User: One isoleucine, on a helix of the target, is touched by both helices of the starting minibinder. The target is an ApeI dehydratase-like domain-containing protein from Myxococcia.

Target: MAVFSLERLVQSVTRQDQTSLDFCAKLHIPNDLLAFDGHFPDEPILPGIVQLQIVRELIEQQLDQTLTLHAVPKARMSQMVLPNDDIEIDVKLKHEDPNEQLDSPHYFAKVVIKKDDKIASRVRFLLKPNAV

Starting binder: MRSALEEAGGFSLLFEDGKVRVRFVLDGEEKEVIIDLKNREFTSNVDDAIAQEIVESYFRYLVR

How do they fit together?

Advisor: The structures and every effect on binding come from computer modelling, not from measurement. That isoleucine is the target's I49, met by binder L5 from the first helix and Y61 and L62 from the second. Binder G9, F11 and L13 form backbone hydrogen bonds along a target strand, at M77, A75 and V72. Each step mutates the incumbent, the best binder so far.

User: What do M1->P and G10->E do?

Advisor: They give a predicted gain and enter the incumbent. On the binder's first strand, G10 only grazed the target, whereas E10 lies against target R76 and forms a salt bridge with it. P1 just brushes target F40 and E43. The charge pair is a plausible cause, though the mutations are not separated.

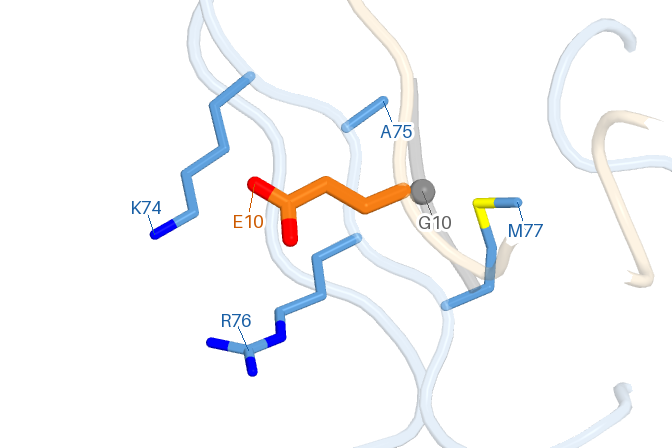
G10->E beside target K74, A75, R76 and M77, with the old side chain gray, the new one orange and the target blue. Here and below, any dashes link polar atoms that lie close in one sampled model; the text counts only contacts that most of the models share.

User: And Y61->H, in the second helix?

Advisor: Predicted binding is weaker. Tyrosine covers target V3, A35, I49 and V50, while histidine keeps only V3 and V50. The smaller, more polar ring probably covers this hydrophobic patch less well.

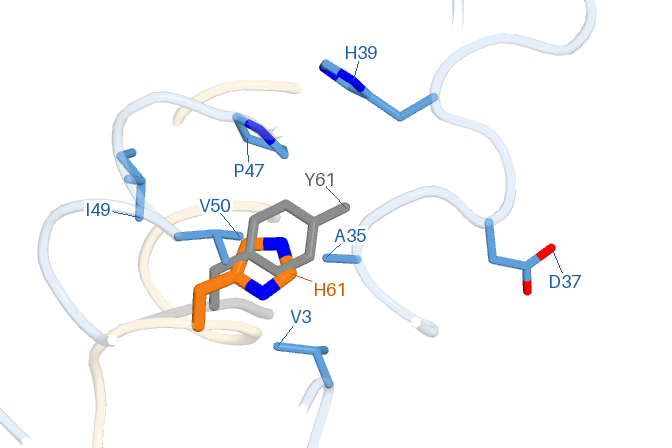
Y61->H near target V3, A35, I49 and V50.

User: What about E10->W with L62->S?

Advisor: Predicted affinity falls. W10 rests against target K74 and R76 but cannot form the salt bridge. At the end of the second helix, S62 gives up leucine's contacts with target I49 and L52 and its backbone hydrogen bond to R56. Either change could be responsible.

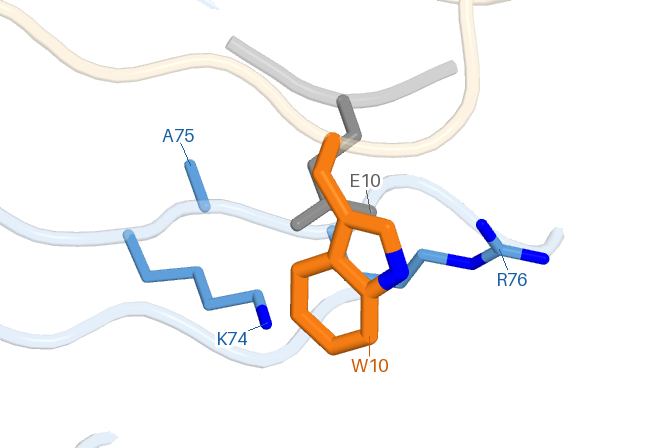
E10->W beside target K74, A75 and R76.

User: How do L13->Q and R60->A fare?

Advisor: They bring a large predicted loss. Binder L13 lies against target V72, and binder R60 donates a hydrogen bond to the backbone of target L34. The mutant has no reliable modelled placement, so its contacts cannot show which matters more.

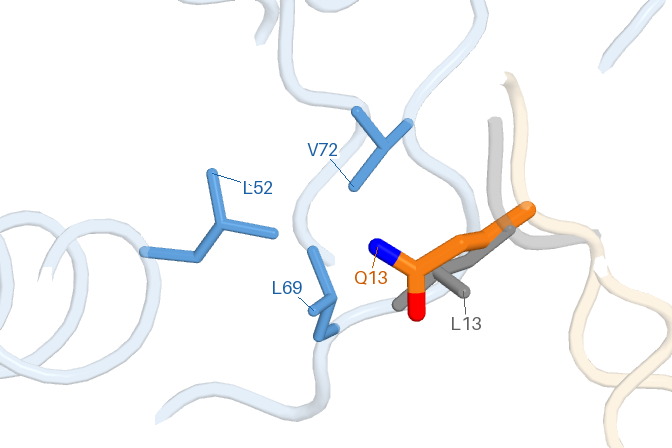
L13->Q near target L52, L69 and V72.

User: Then L5->E with F11->W?

Advisor: Predicted binding is much weaker, and again the placement is uncertain. L5 touches target I49, and F11 nestles among target G48, I49, L52, A75 and M77. A charge beside nonpolar surface or an oversized ring could each be at fault.

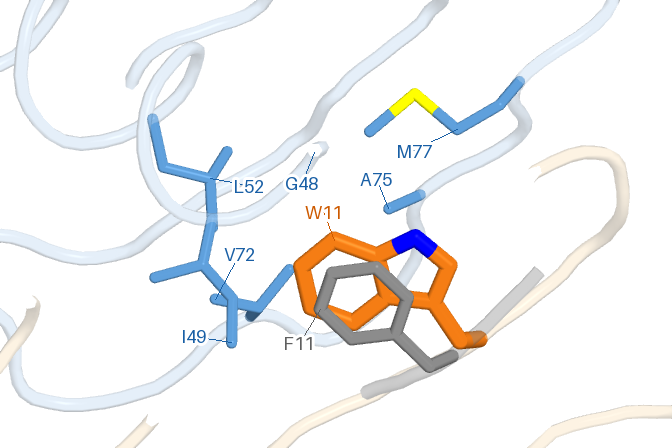
F11->W among target G48, I49, L52, V72, A75 and M77.

User: What happens with F11->Y and L14->K?

Advisor: The pair is predicted to be harmless but no better, so the incumbent stays. Y11 loses target G48, I49 and M77, yet keeps L52, A75 and the backbone bond. K14, like leucine, only skims target H70 and A71. A similar ring apparently serves well enough at position 11.

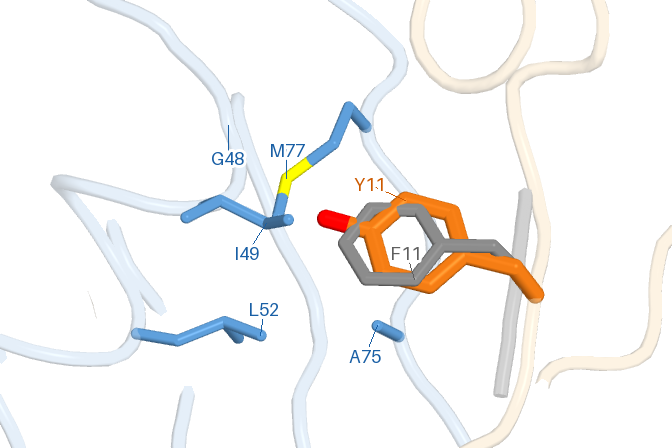
F11->Y among target G48, I49, L52, A75 and M77.

User: And L5->K with E6->R, both in the first helix?

Advisor: Predicted affinity falls sharply. Neither new residue settles against the target. L5's contact with target I49 goes, as do E6's contact with target P47 and its hydrogen bond to the G48 backbone. Long cationic side chains seem ill suited to replacing a hydrophobe and a hydrogen-bond acceptor.

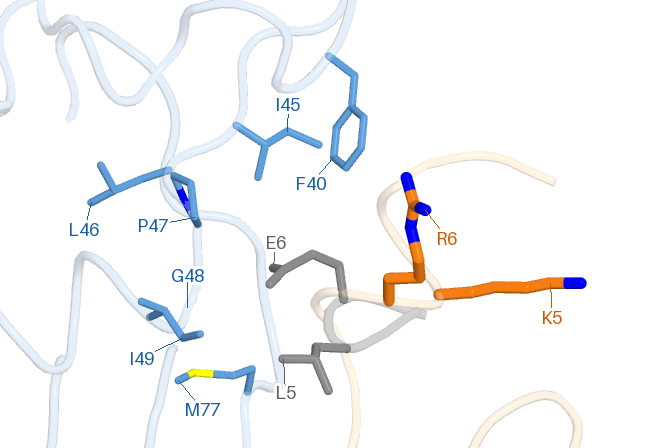
L5->K and E6->R near target I45, P47, G48 and I49.

User: What of E6->D and D47->S?

Advisor: Predicted binding is stronger, and both are carried forward. D6 keeps the hydrogen bond to the target's G48 backbone and touches I45 as well as P47. Binder loop position 47 stays off the target. The shorter acid may fit more snugly, although binder L5 and F11 lose contact with target I49, and an indirect effect of S47 is possible.

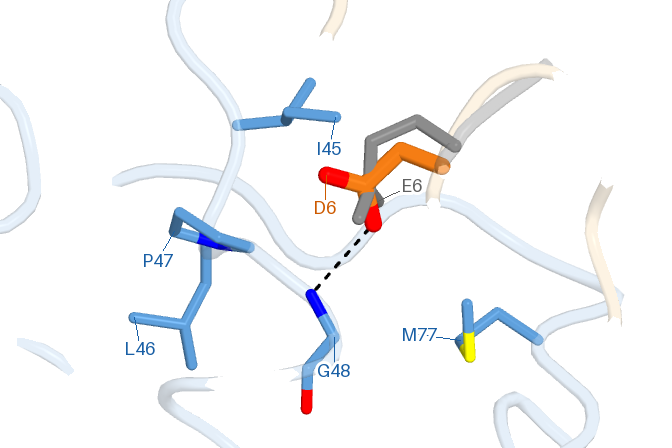
E6->D beside target I45, P47 and G48.

User: How about P1->S and L5->A?

Advisor: The result is a large predicted loss. Position 1 brushes target F40 either way. L5 only grazes target M77 in this incumbent, and A5 touches nothing consistently, while binder D6 loses target I45 and P47. Leucine may help seat the first helix, but that is an inference from a paired change.

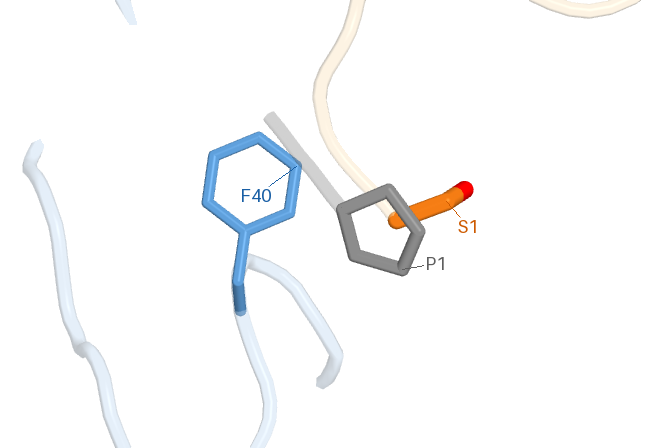
P1->S beside target F40.

User: And E10->D with S57->A?

Advisor: Together they are predicted to be harmful. D10 forms a salt bridge with target R76, which E10 now merely lies against, and position 57 in the second helix touches target I49 either way. Binder R2 loses target F40, but the contacts offer no clear explanation.

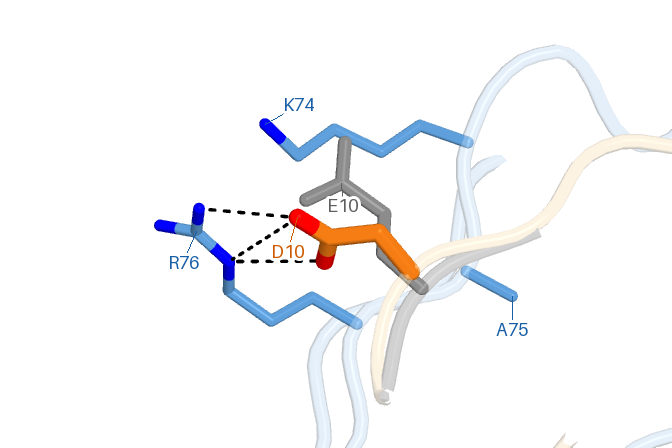
E10->D beside target K74, A75 and R76.

User: What do L5->F and G9->Y give?

Advisor: Predicted binding is far weaker. F5 only skims target M80. In the loop before the strand, Y9 keeps its backbone bond to target M77 and adds side-chain contact there. Elsewhere, binder D6, S57 and L62 lose target I45, I49 and L52 respectively, so the added bulk may shift the binder.

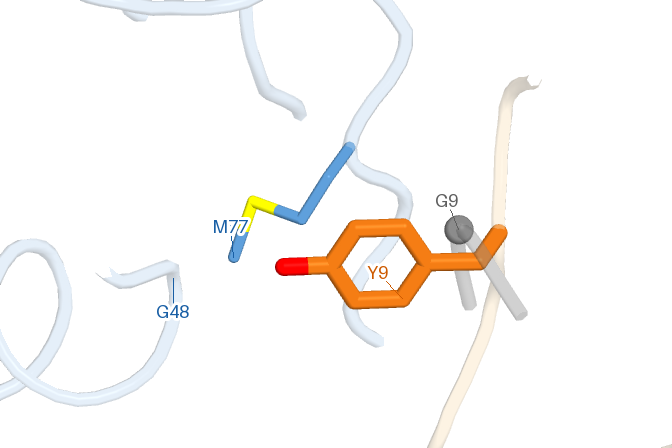
G9->Y near target G48 and M77.

User: What about Y58->L alone?

Advisor: Predicted affinity rises, making this the new incumbent. Either residue, in the second helix, only brushes target I49. However, binder L5 and F11 regain I49 and L62 reaches target L69, while binder S57 loses I49. The smaller side chain may let its neighbors settle closer.

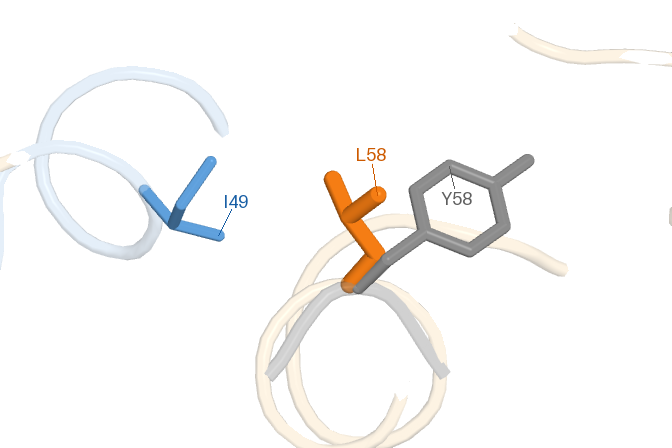
Y58->L beside target I49.

User: Then P1->Y with G9->E?

Advisor: Predicted binding is essentially unchanged, and the incumbent stands. Y1 grazes target I45, which proline did not. E9 skims target R76 and lacks glycine's backbone bond to M77, suggesting that this bond is dispensable here.

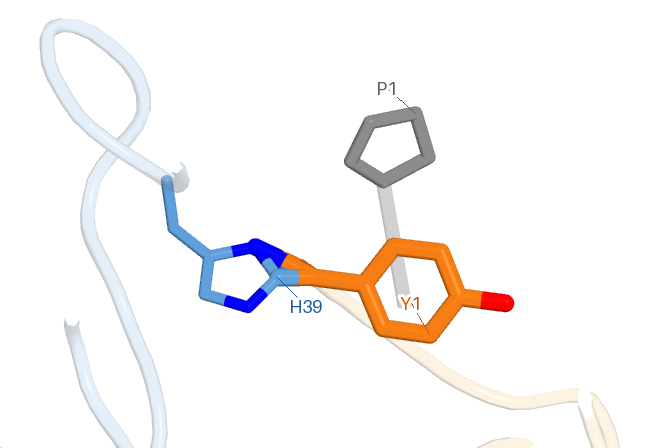
P1->Y near target H39, with the old binder laid onto the new pose.

User: And F11->E?

Advisor: It is predicted to be very harmful. The backbone bond to target A75 survives, but the ring's contacts with I49, L52, A75 and M77 vanish. As the only mutation, it points to a need for side-chain packing in this nonpolar pocket, where a carboxylate would be costly to bury.

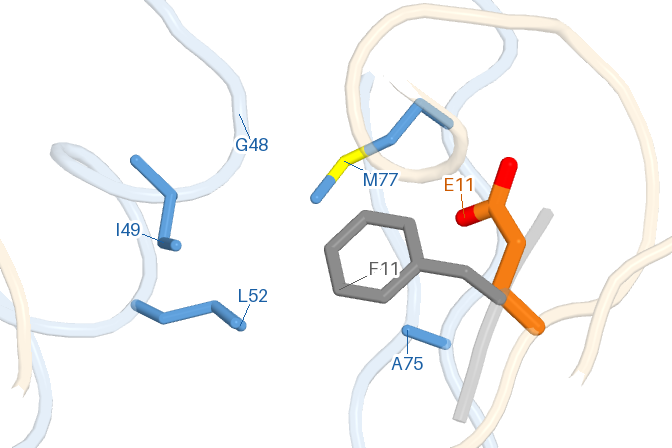
F11->E among target G48, I49, L52, A75 and M77.

User: How does E10->D do alongside L14->G?

Advisor: That is a predicted loss. D10 gains a salt bridge to target R76 but loses glutamate's packing against it. L14 now rests against target H70, which G14 hardly reaches, and glycine may also loosen the strand. Aspartate shares in both this loss and the one with S57->A, so the salt bridge guarantees nothing.

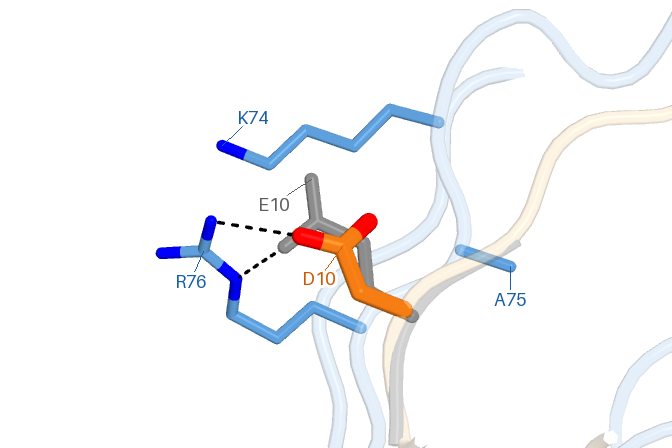
E10->D near target K74, A75 and R76.

User: What about D6->M with G9->W?

Advisor: Predicted affinity drops steeply. M6 touches target H39 and P47 but loses I45 and the hydrogen bond to the G48 backbone. W9 adds contact with target M77 and S78. The missing acceptor, the bulky ring or both may outweigh the new packing.

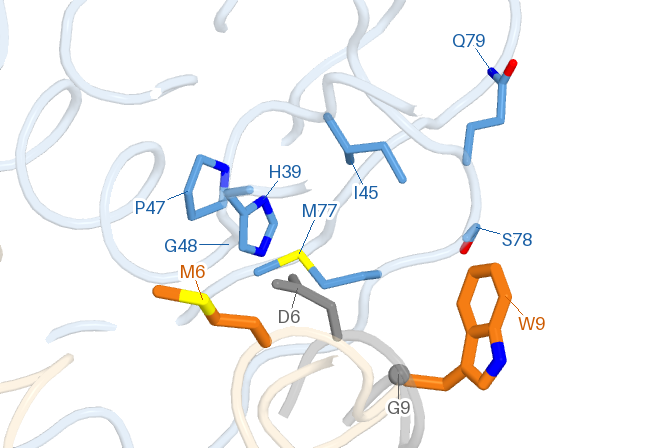
D6->M and G9->W near target H39, I45, P47, G48, M77 and S78.

User: And P1->M with V63->I?

Advisor: The predicted effect is neutral, so neither is kept. M1 lightly touches target H39 and F40, and position 63 stays off the target. Both ends of the binder appear tolerant at these positions.

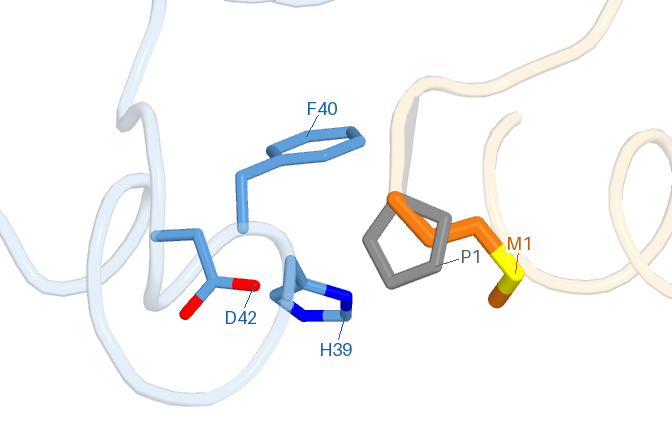
P1->M near target H39, F40 and D42.

User: What do Y61->L and R64->F do?

Advisor: Predicted binding is weaker. L61 keeps target V3, I49 and V50 and trades A35 for P47. Terminal R64 forms a salt bridge with target E60 despite lying near the like-charged R56, whereas F64 only grazes R56. Binder L62 also loses target L52 and its bond to R56. The blame cannot be divided between the mutations.

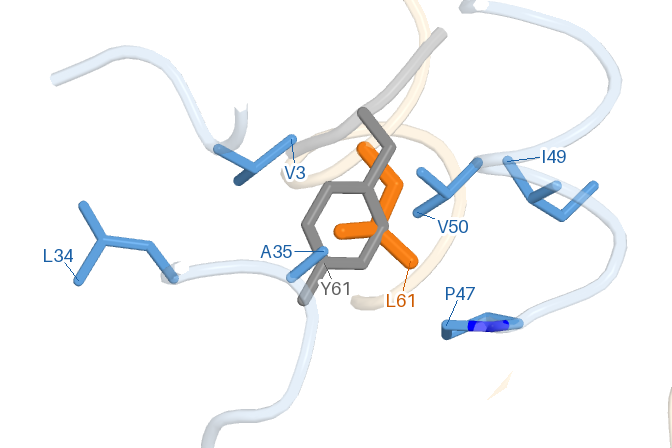
Y61->L among target V3, A35, P47, I49 and V50.

User: Which design comes out best overall?

Advisor: The one carrying M1->P, E6->D, G10->E, D47->S and Y58->L. Its predicted binding is far stronger than that of the start, and its interface is modelled with confidence.

Final binder: PRSALDEAGEFSLLFEDGKVRVRFVLDGEEKEVIIDLKNREFTSNVSDAIAQEIVESLFRYLVR

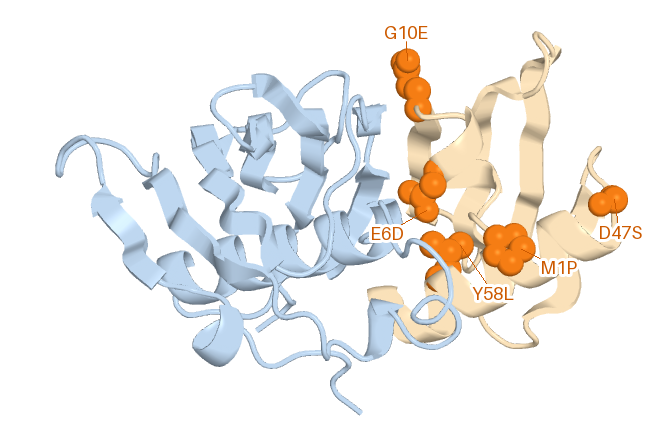
The whole final complex, with the target pale blue, the binder pale orange and side chains that differ from the start as orange spheres.

User: So what does this target want from a binder?

Advisor: The predictions favor hydrophobic packing around target I49, beside a strand paired with target H70, V72 and A75. The clearest evidence comes from single mutations: binder position 11 favors phenylalanine over an acid, position 61 tyrosine over histidine, and position 58 leucine over tyrosine. Tyrosine also appears tolerated at 11.

Paired mutations suggest, less firmly, keeping binder leucines at 5, 13 and 62, a short acid at 6 for the target's G48 backbone, and glutamate at 10 beside target R76. They also support binder R60 near target L34 and binder R64 by target E60. Binder positions 1 and 63 look permissive.

The predictions argue against charge at binder positions 5 and 11, losing the acid at 6, and large rings at 9, though most of these changes appear only in pairs. An extra contact or salt bridge is no assurance of a predicted gain.